# Side-chain swaps in a minibinder against a DUF1684 protein

The target was a DUF1684 domain-containing protein from Bacteroidota.

Target sequence: MRFFAPNEHYKVVATFTTTPDAKAFDMPTHSGKTKKFRQYGALHFKINDTAVQLSVYQNLSLLKDDEEHLFVPFTDATSYIETYAGGRYIDLSIKDIKSNKITIDFNKCYNPYCAFADGYNCPIPPVENRLFVAIHAGEQLFGKEH

Starting minibinder sequence: MSRYRRFLRRLVERAARAMRRKGISPREAAFIAEHLEKKAFSEGFSAEELIDFDRELARALGLEPYSEEEVRRAFQ

Folding the sequences together gives this model.
């Protein structure tokens, strides 16, 4: 596995807003199968003075295993160039949201397992999580591609 | 800790031990195992995905894969 050199500029404090009325939906995956999620909220932050937003989701099948787990699938300007074309993922925890703020450490974002192997049902980042800024942090493209 | 998390941990820890027997350093084996566990858990592998994941790791590492029944029990 290969990562960008850690960069403190990609550790950002985000403002969290909740989406209490969000309903369960079937998130598409690259296989055509779906996984059940609900949006938990949104993260508001800046990258190089550009305001951006990411929706944050709960995987409903994982609630019994970790009710605090949050999942943030995204693509950015590095996707298909320096990083995996299918985007990358961030894990967060509800317990780390304090006073409607949480730190996002993009240095820890990782490739879907589909970057390494065929036959997996990797969530496709929703179009609302397509960032037009470059996130030069986290896991780089390595090994099997597509 | 749930059955699923315990099983997944056992699966990747066995993989780490096998990596060390093949000459991978303890630090690198632990790093790989941690990231494999993270990907499998956080992406919410189905039973079918976890069966394939185990089979592929076992094949690469010279291990006997867990049976499908054993894997599916982690989801009960």
């Amino acid at each position: 596995m290969r990562f960008f050199a850690p960069n403190e500029h990609y550790k950002v404090v985000a403002t969290f807003t909740t989406t209490p009325d969000a309903k369960a939906f079937d998130m598409p995956t690259h296989s055509g199968k779906t996984k059940k999620f609900r949006q938990y909220g949104a993260l508001h932050f800046k990258i190089n003075d550009t305001a951006v937003q990411l929706s944050v989701y709960q995987n409903l099948s994982l609630l019994k295993d970790d009710e605090e787990h949050l999942f943030v699938p995204f693509t950015d300007a590095t996707s298909y160039i320096e990083t995996y074309a299918g985007g990358r993922y961030i894990d967060l925890s509800i317990k780390d949201i304090k006073s409607n703020k949480i730190t996002i450490d993009f240095n820890k974002c990782y490739n879907p397992y589909c970057a390494f192997a065929d036959g997996y049902n990797c969530p496709i980042p929703p179009v609302e999580n397509r960032l037009f800024v470059a996130i030069h942090a986290g896991e780089q493209l390595f090994g099997k591609e597509h | 800790m749930s059955r699923y998390r315990r099983f997944l941990r056992r699966l990747v820890e066995r993989a780490a031990r096998a990596m060390r027997r093949k000459g991978i350093s303890p630090r690198e084996a632990a790093f790989i195992a941690e990231h494999l566990e993270k990907k499998a858990f956080s992406e919410g592998f189905s039973a079918e995905e976890l069966i394939d994941f185990d089979r592929e790791l076992a094949r690469a590492l010279g291990l006997e894969p867990y049976s499908e029944e054993e894997v599916r029990r982690a989801f009960q």

All structures and binding outcomes below were predicted from computed models of the interface, and none was measured.

## Binder helices 1 and 2 at the target's Asp65 region

The F41A swap removed an aromatic ring from binder helix 2, where Phe41 had rested against target Leu62, Asp65, Asp66 and His69. It was expected to reduce affinity sharply, and the starting design remained the parent sequence. The variant could not be placed reliably on the target, probably because a methyl group was too small to fill the space left by the ring.

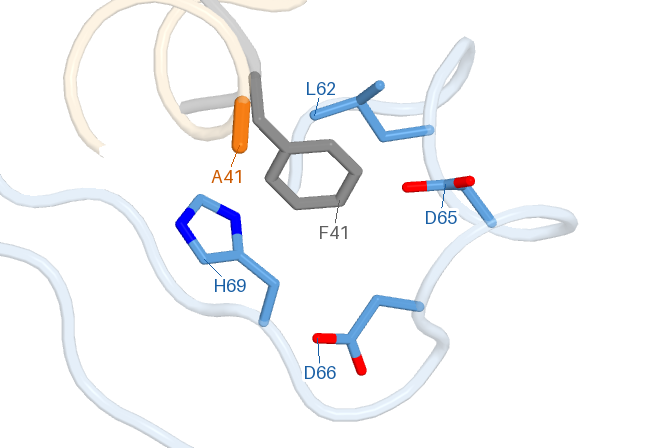
The F41A swap, with the old side chain in gray, the new one in orange, and target Leu62, Asp65, Asp66 and His69 in blue. These views use one predicted model apiece and draw its polar contacts as dashes; the text goes by what most predictions agree on, which may be fewer bonds.

In binder helix 1, Y4R replaced a tyrosine that lay against target Asp65. This variant was expected to enhance affinity and became the parent sequence. Arg4 kept that packing, added a salt bridge to Asp65 and hydrogen-bonded to the backbone of target Ser61, although binder Phe41 lost contact with target His69. A long, positively charged side chain appeared to suit this acidic patch better than a neutral ring.

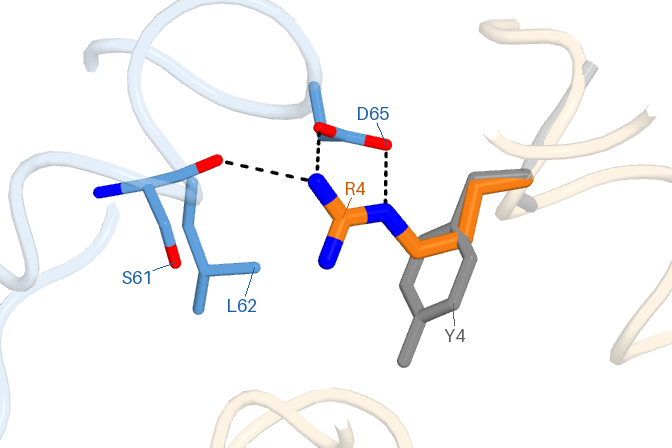
The Y4R swap beside target Ser61, Leu62 and Asp65.

## Binder helix 3 along the target's Tyr120 loop

Binder Phe53, in helix 3, sat against target Tyr113 and Tyr120 and hydrogen-bonded to the latter through its backbone. The F53L swap was expected to reduce affinity and was not kept. Leu53 preserved the hydrogen bond and the Tyr113 contact but no longer packed against Tyr120. Elsewhere, binder Leu36 reached Tyr113, while binder Arg5 lost its salt bridge to target Asp66 and binder Ile32 parted from target Met1. The broader aromatic ring probably spanned the tyrosines better than leucine could.

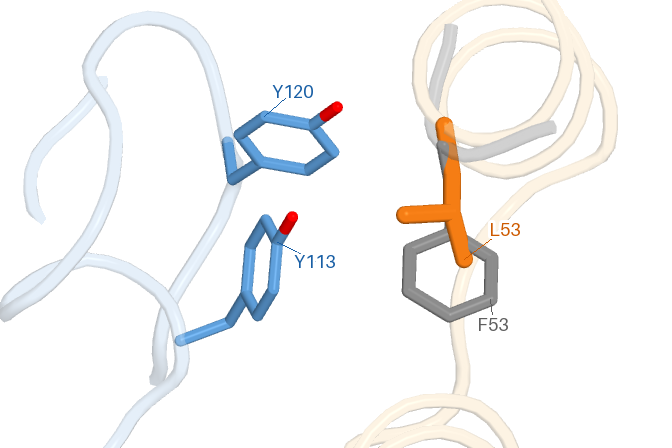
The F53L swap with target Tyr113 and Tyr120.

The D52P swap changed the neighboring helix 3 residue, an aspartate that only grazed target Tyr120. A large reduction in affinity was expected, so the parent sequence stayed as it was. No dependable binding arrangement emerged. Proline lacks the amide hydrogen that a helix uses for backbone bonding, and it likely distorted this part of the binder.

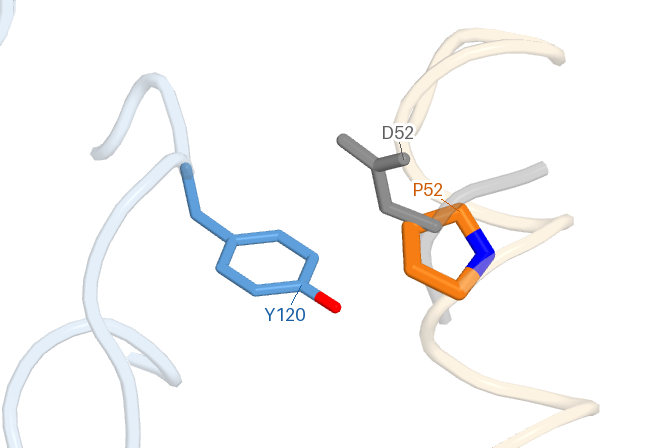
The D52P swap next to target Tyr120.

At the same binder position, D52R exchanged the aspartate and its marginal contact with target Tyr120 for arginine. The swap was expected to enhance affinity, and it joined Y4R in the parent sequence. Arg52 lay along target Gly119 and Tyr120, suggesting that its length let it cover a loop that aspartate scarcely reached. The charge reversal may also have helped near target Asp118, though no salt bridge was modeled.

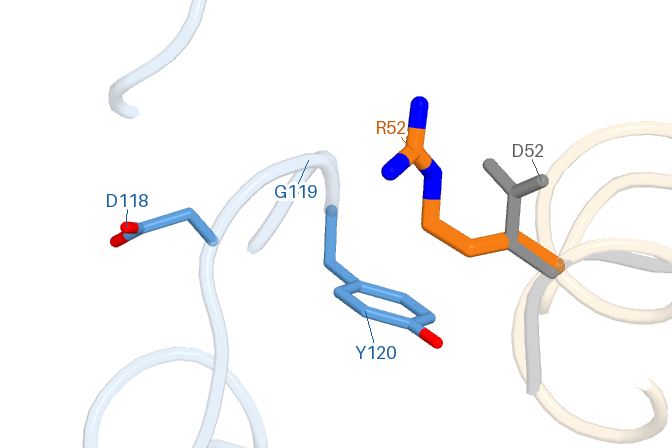
The D52R swap alongside target Asp118, Gly119 and Tyr120.

Binder Glu49, also in helix 3, formed a salt bridge with target Lys35, packed against target Tyr120 and Asn121, and hydrogen-bonded to the Asn121 backbone. The E49L variant was expected to reduce affinity greatly and was set aside. Leu49 retained only the Tyr120 contact. Binder Arg5, Phe41 and Ser42 gained some packing, but binder Arg52 no longer packed against target Gly119, nor binder Phe53 against Tyr120. The likeliest cost was the loss of the carboxylate's polar bonds, which a hydrocarbon could not replace.

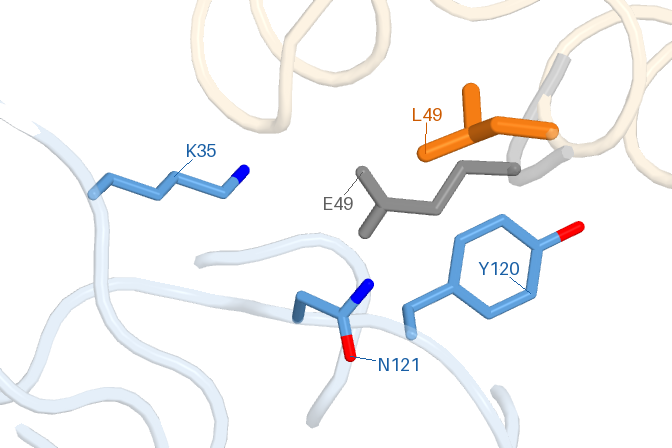
The E49L swap among target Lys35, Tyr120 and Asn121.

## Binder helix 2 at the target's strands and nearby loops

The K38Y swap put tyrosine in place of a helix 2 lysine that leaned on target Tyr110. Affinity was expected to fall steeply, and the parent sequence kept Lys38. Tyr38 still touched Tyr110 and also met target Asp91, so the contacts alone did not explain the result. Removing a positive charge near that aspartate, or forcing a rigid ring against it, may have been unfavorable.

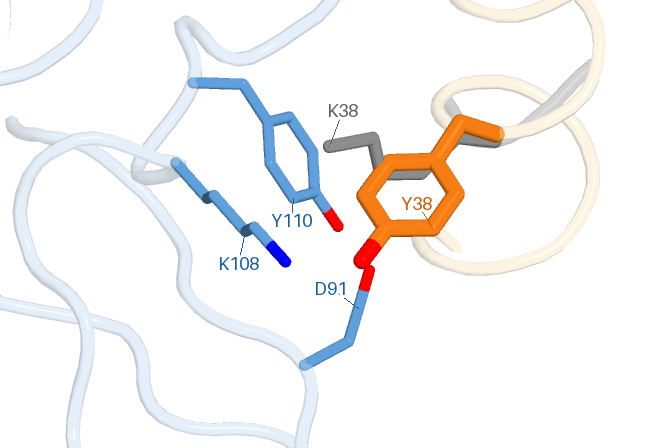
The K38Y swap with target Asp91, Lys108 and Tyr110.

One turn further along the helix, binder Ser42 hydrogen-bonded to target His69 and Asp91 in the parent sequence. Removing its hydroxyl with S42A was expected to reduce affinity, and the swap was dropped. Ala42 made only glancing contact with target Leu62, His69, Phe71, Asp91 and Tyr110. Because alanine generally suits a helix, the missing hydrogen bonds were the probable cause.

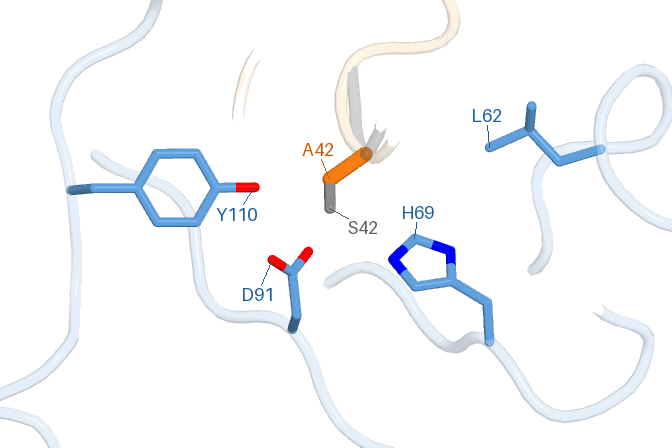
The S42A swap amid target Leu62, His69, Asp91 and Tyr110.

The F41I variant substituted isoleucine for binder Phe41, which at this stage contacted target Leu62, Asp65 and Asp66. It was expected to reduce affinity by a wide margin and was not carried forward. As with alanine, the model gave no trustworthy placement of the binder. Hydrophobic character alone thus seemed insufficient, and the site probably depended on the reach and flat face of the ring.

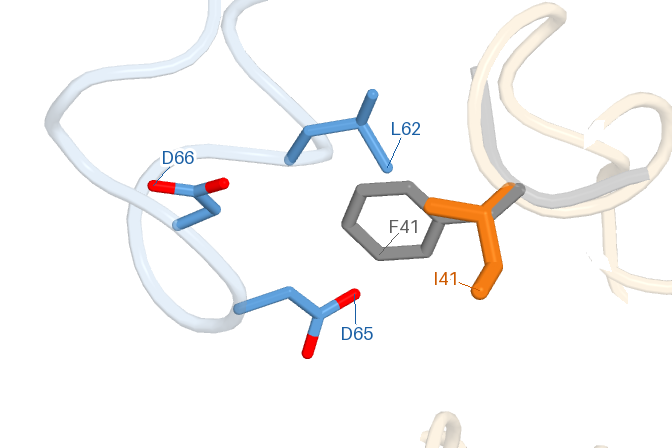
The F41I swap near target Leu62, Asp65 and Asp66.

With S42P, proline replaced the serine at the end of binder helix 2 that bonded to target His69 and Asp91. The expected result was a severe reduction in affinity, leaving the parent sequence unchanged. The modeled complex was too uncertain for contacts to be assigned. Proline removed the hydroxyl, as alanine had, and may also have strained the helical turn carrying binder Phe41.

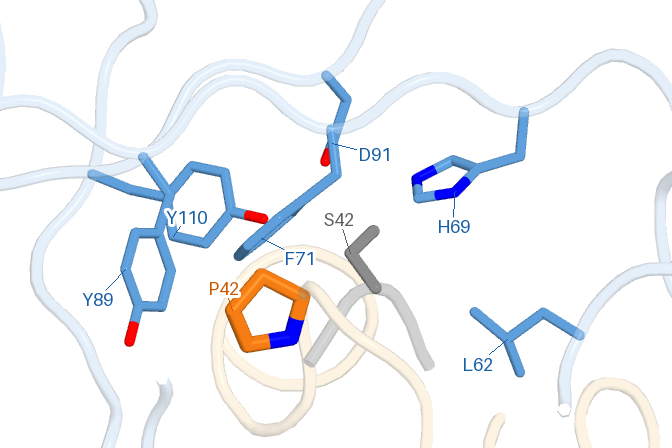
The S42P variant laid onto the parent's pose, with target Leu62, His69, Phe71, Tyr89, Asp91 and Tyr110.

The S42L swap gave the same binder position a larger, nonpolar side chain in place of the hydrogen-bonding partner of target His69 and Asp91. It was expected to reduce affinity strongly, and Ser42 was retained. Leu42 pressed against those residues without hydrogen-bonding to them. Binder Glu48 gained a salt bridge to target Lys33, and binder Arg52 a hydrogen bond to the target Gly119 backbone. However, binder Arg4 and Lys38 lost their packing against target Asp65 and Tyr110, respectively, and binder Arg5 lost its salt bridge to target Asp66. Extra bulk in this polar site likely shifted the surrounding interface.

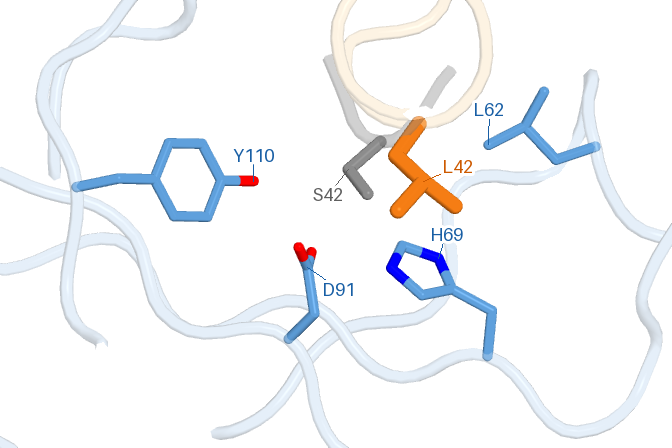
The S42L swap beside target Leu62, His69, Asp91 and Tyr110.

## Binder helix 3 and the loop leading into it

Binder Glu56, in helix 3, both hydrogen-bonded to target Tyr120 and packed against it. The E56M swap was expected to cause a large reduction in affinity and was not adopted. No well-defined complex was predicted. Methionine offers similar reach but is a poor hydrogen-bond acceptor, which suggested that the polar bond to the tyrosine mattered.

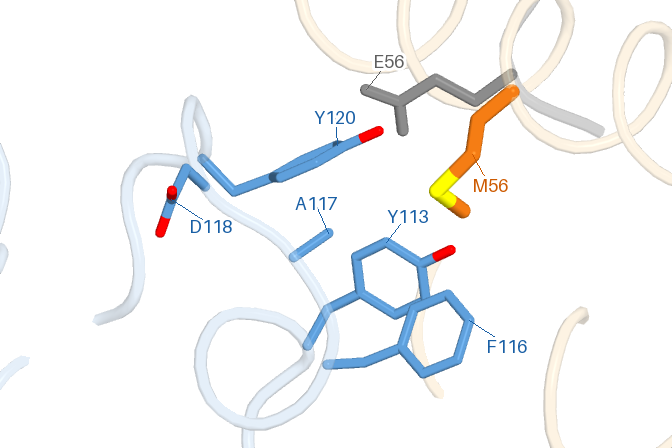
The E56M swap with target Tyr113, Phe116, Ala117, Asp118 and Tyr120.

In the binder loop between helices 2 and 3, E43D shortened a glutamate that lay against target Tyr89, Pro112 and Tyr113. Glu43 also hydrogen-bonded to the Tyr113 backbone and, through its own backbone, to target Lys35. The variant was expected to reduce affinity, so the parent sequence stood. Asp43 kept the hydrogen bonds and the Tyr89 contact but lost the other packing. Binder Phe41 gained contact with target His69 and binder Ser42 bonded to target Tyr110, while binder Phe31 separated from target Met1. The shorter side chain probably gave up packing without enough in return.

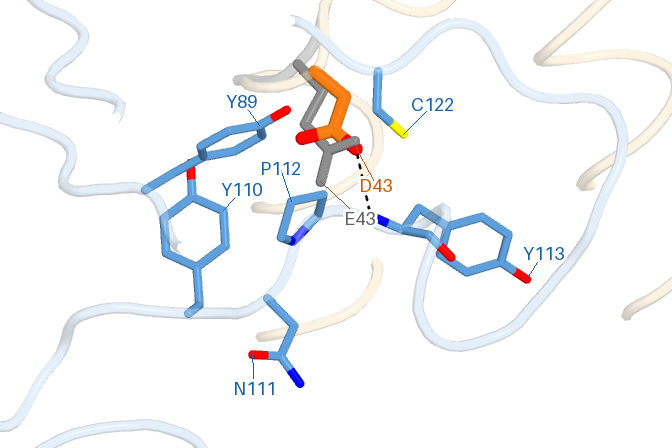
The E43D swap among target Tyr89, Tyr110, Asn111, Pro112, Tyr113 and Cys122.

The E43P swap replaced the same glutamate, with its links to target Lys35, Tyr89, Pro112 and Tyr113, by proline. Enhanced affinity was expected, and this variant became the parent sequence. Pro43 gave up the glutamate's side-chain contacts but kept the backbone bond to Lys35, added another to target Asn59 and nestled against target Pro123. Binder Ser42 gained a backbone bond to Asn59 and packing against target Phe71, and binder Phe41 regained target His69. Proline may have held the loop in a shape that fitted the target, with the new contacts outweighing those lost.

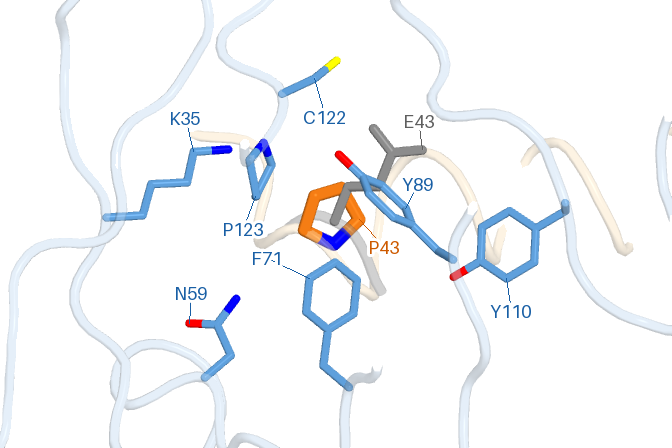
The E43P swap with target Lys35, Asn59, Phe71, Tyr89, Tyr110, Cys122 and Pro123.

The E49D variant kept the charge of binder Glu49 but shortened the helix 3 side chain that engaged target Lys35, Tyr120 and Asn121. It was expected to reduce affinity sharply and was discarded. The binder's position on the target could not be established with confidence. Charge alone was apparently not enough, perhaps because aspartate could not reach Lys35 and the Asn121 backbone together.

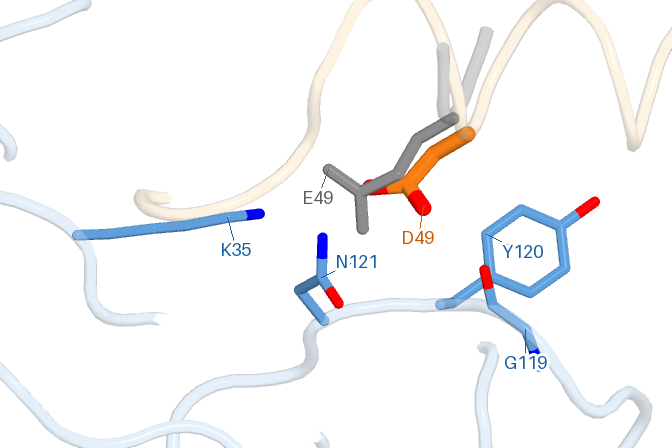
The E49D variant overlaid on the parent's pose, with target Lys35, Gly119, Tyr120 and Asn121.

Phe45, in the binder loop, rested against target Tyr113 and Tyr120. With F45L, a reduction in affinity was expected, and the parent sequence kept its phenylalanine. Leu45 maintained contact with Tyr120 but not Tyr113. As at binder position 53, leucine seemed too small to bridge the tyrosines.

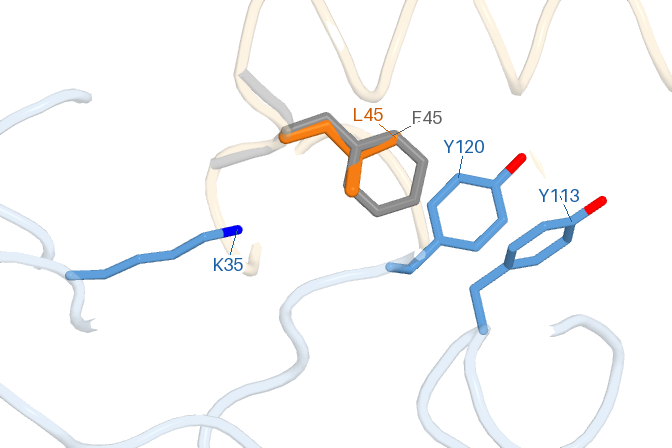
The F45L swap near target Lys35, Tyr113 and Tyr120.

The E49H swap introduced histidine where binder Glu49 had paired with target Lys35 and contacted target Tyr120 and Asn121. This variant was expected to reduce affinity greatly and did not replace the parent sequence. Modeling yielded no reliable bound arrangement. Taken with the leucine and aspartate variants, the result implied that this position needed both the negative charge and the length of glutamate.

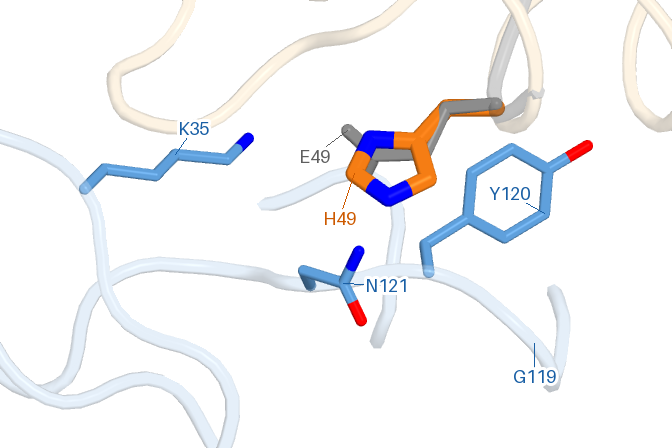
The E49H variant superimposed on the parent's pose, with target Lys35, Gly119, Tyr120 and Asn121.

## The whole interface

The best design of the series carried Y4R, D52R and E43P, which together were expected to enhance affinity greatly over the starting design.

Final minibinder sequence: MSRRRRFLRRLVERAARAMRRKGISPREAAFIAEHLEKKAFSPGFSAEELIRFDRELARALGLEPYSEEEVRRAFQ

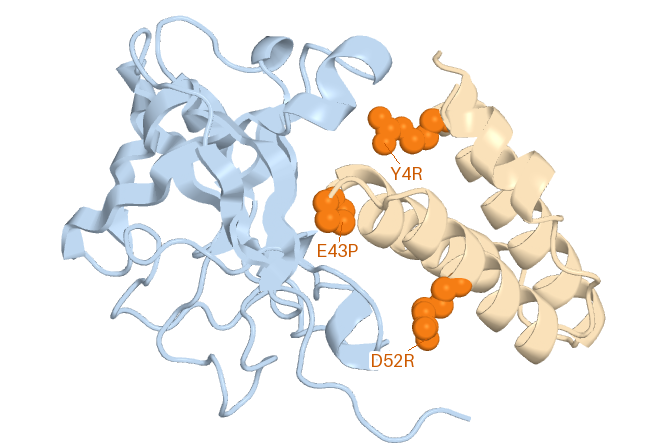
The final complex, with the target in pale blue, the binder in pale orange, and the side chains changed by Y4R, E43P and D52R as orange spheres.

The predictions favored positive charge on binder helix 1, where Arg4 and Arg5 paired with target Asp65 and Asp66. On helix 2, they favored an aromatic ring at position 41 against target Leu62, Asp65 and His69, a small hydroxyl side chain at position 42 to bond with target His69, Asp91 and Tyr110, and lysine over tyrosine at position 38. Binder Lys39 formed a salt bridge with target Glu139, and binder Phe31, Ile32 and His35 covered the target's N-terminus, but these positions were not varied.

Around target Tyr113 and Tyr120, the models preferred phenylalanine at binder positions 45 and 53, a long arginine at 52 and a hydrogen-bonding glutamate at 56. They also favored glutamate at binder position 49 to link target Lys35 and Asn121, and proline at loop position 43. The changes to avoid, by these predictions, were proline at helical positions 42 and 52, aliphatic replacements for the rings at 41, 45 and 53, nonpolar side chains at 42, aspartate at 43 or 49, and loss of the carboxylate at 49 or 56.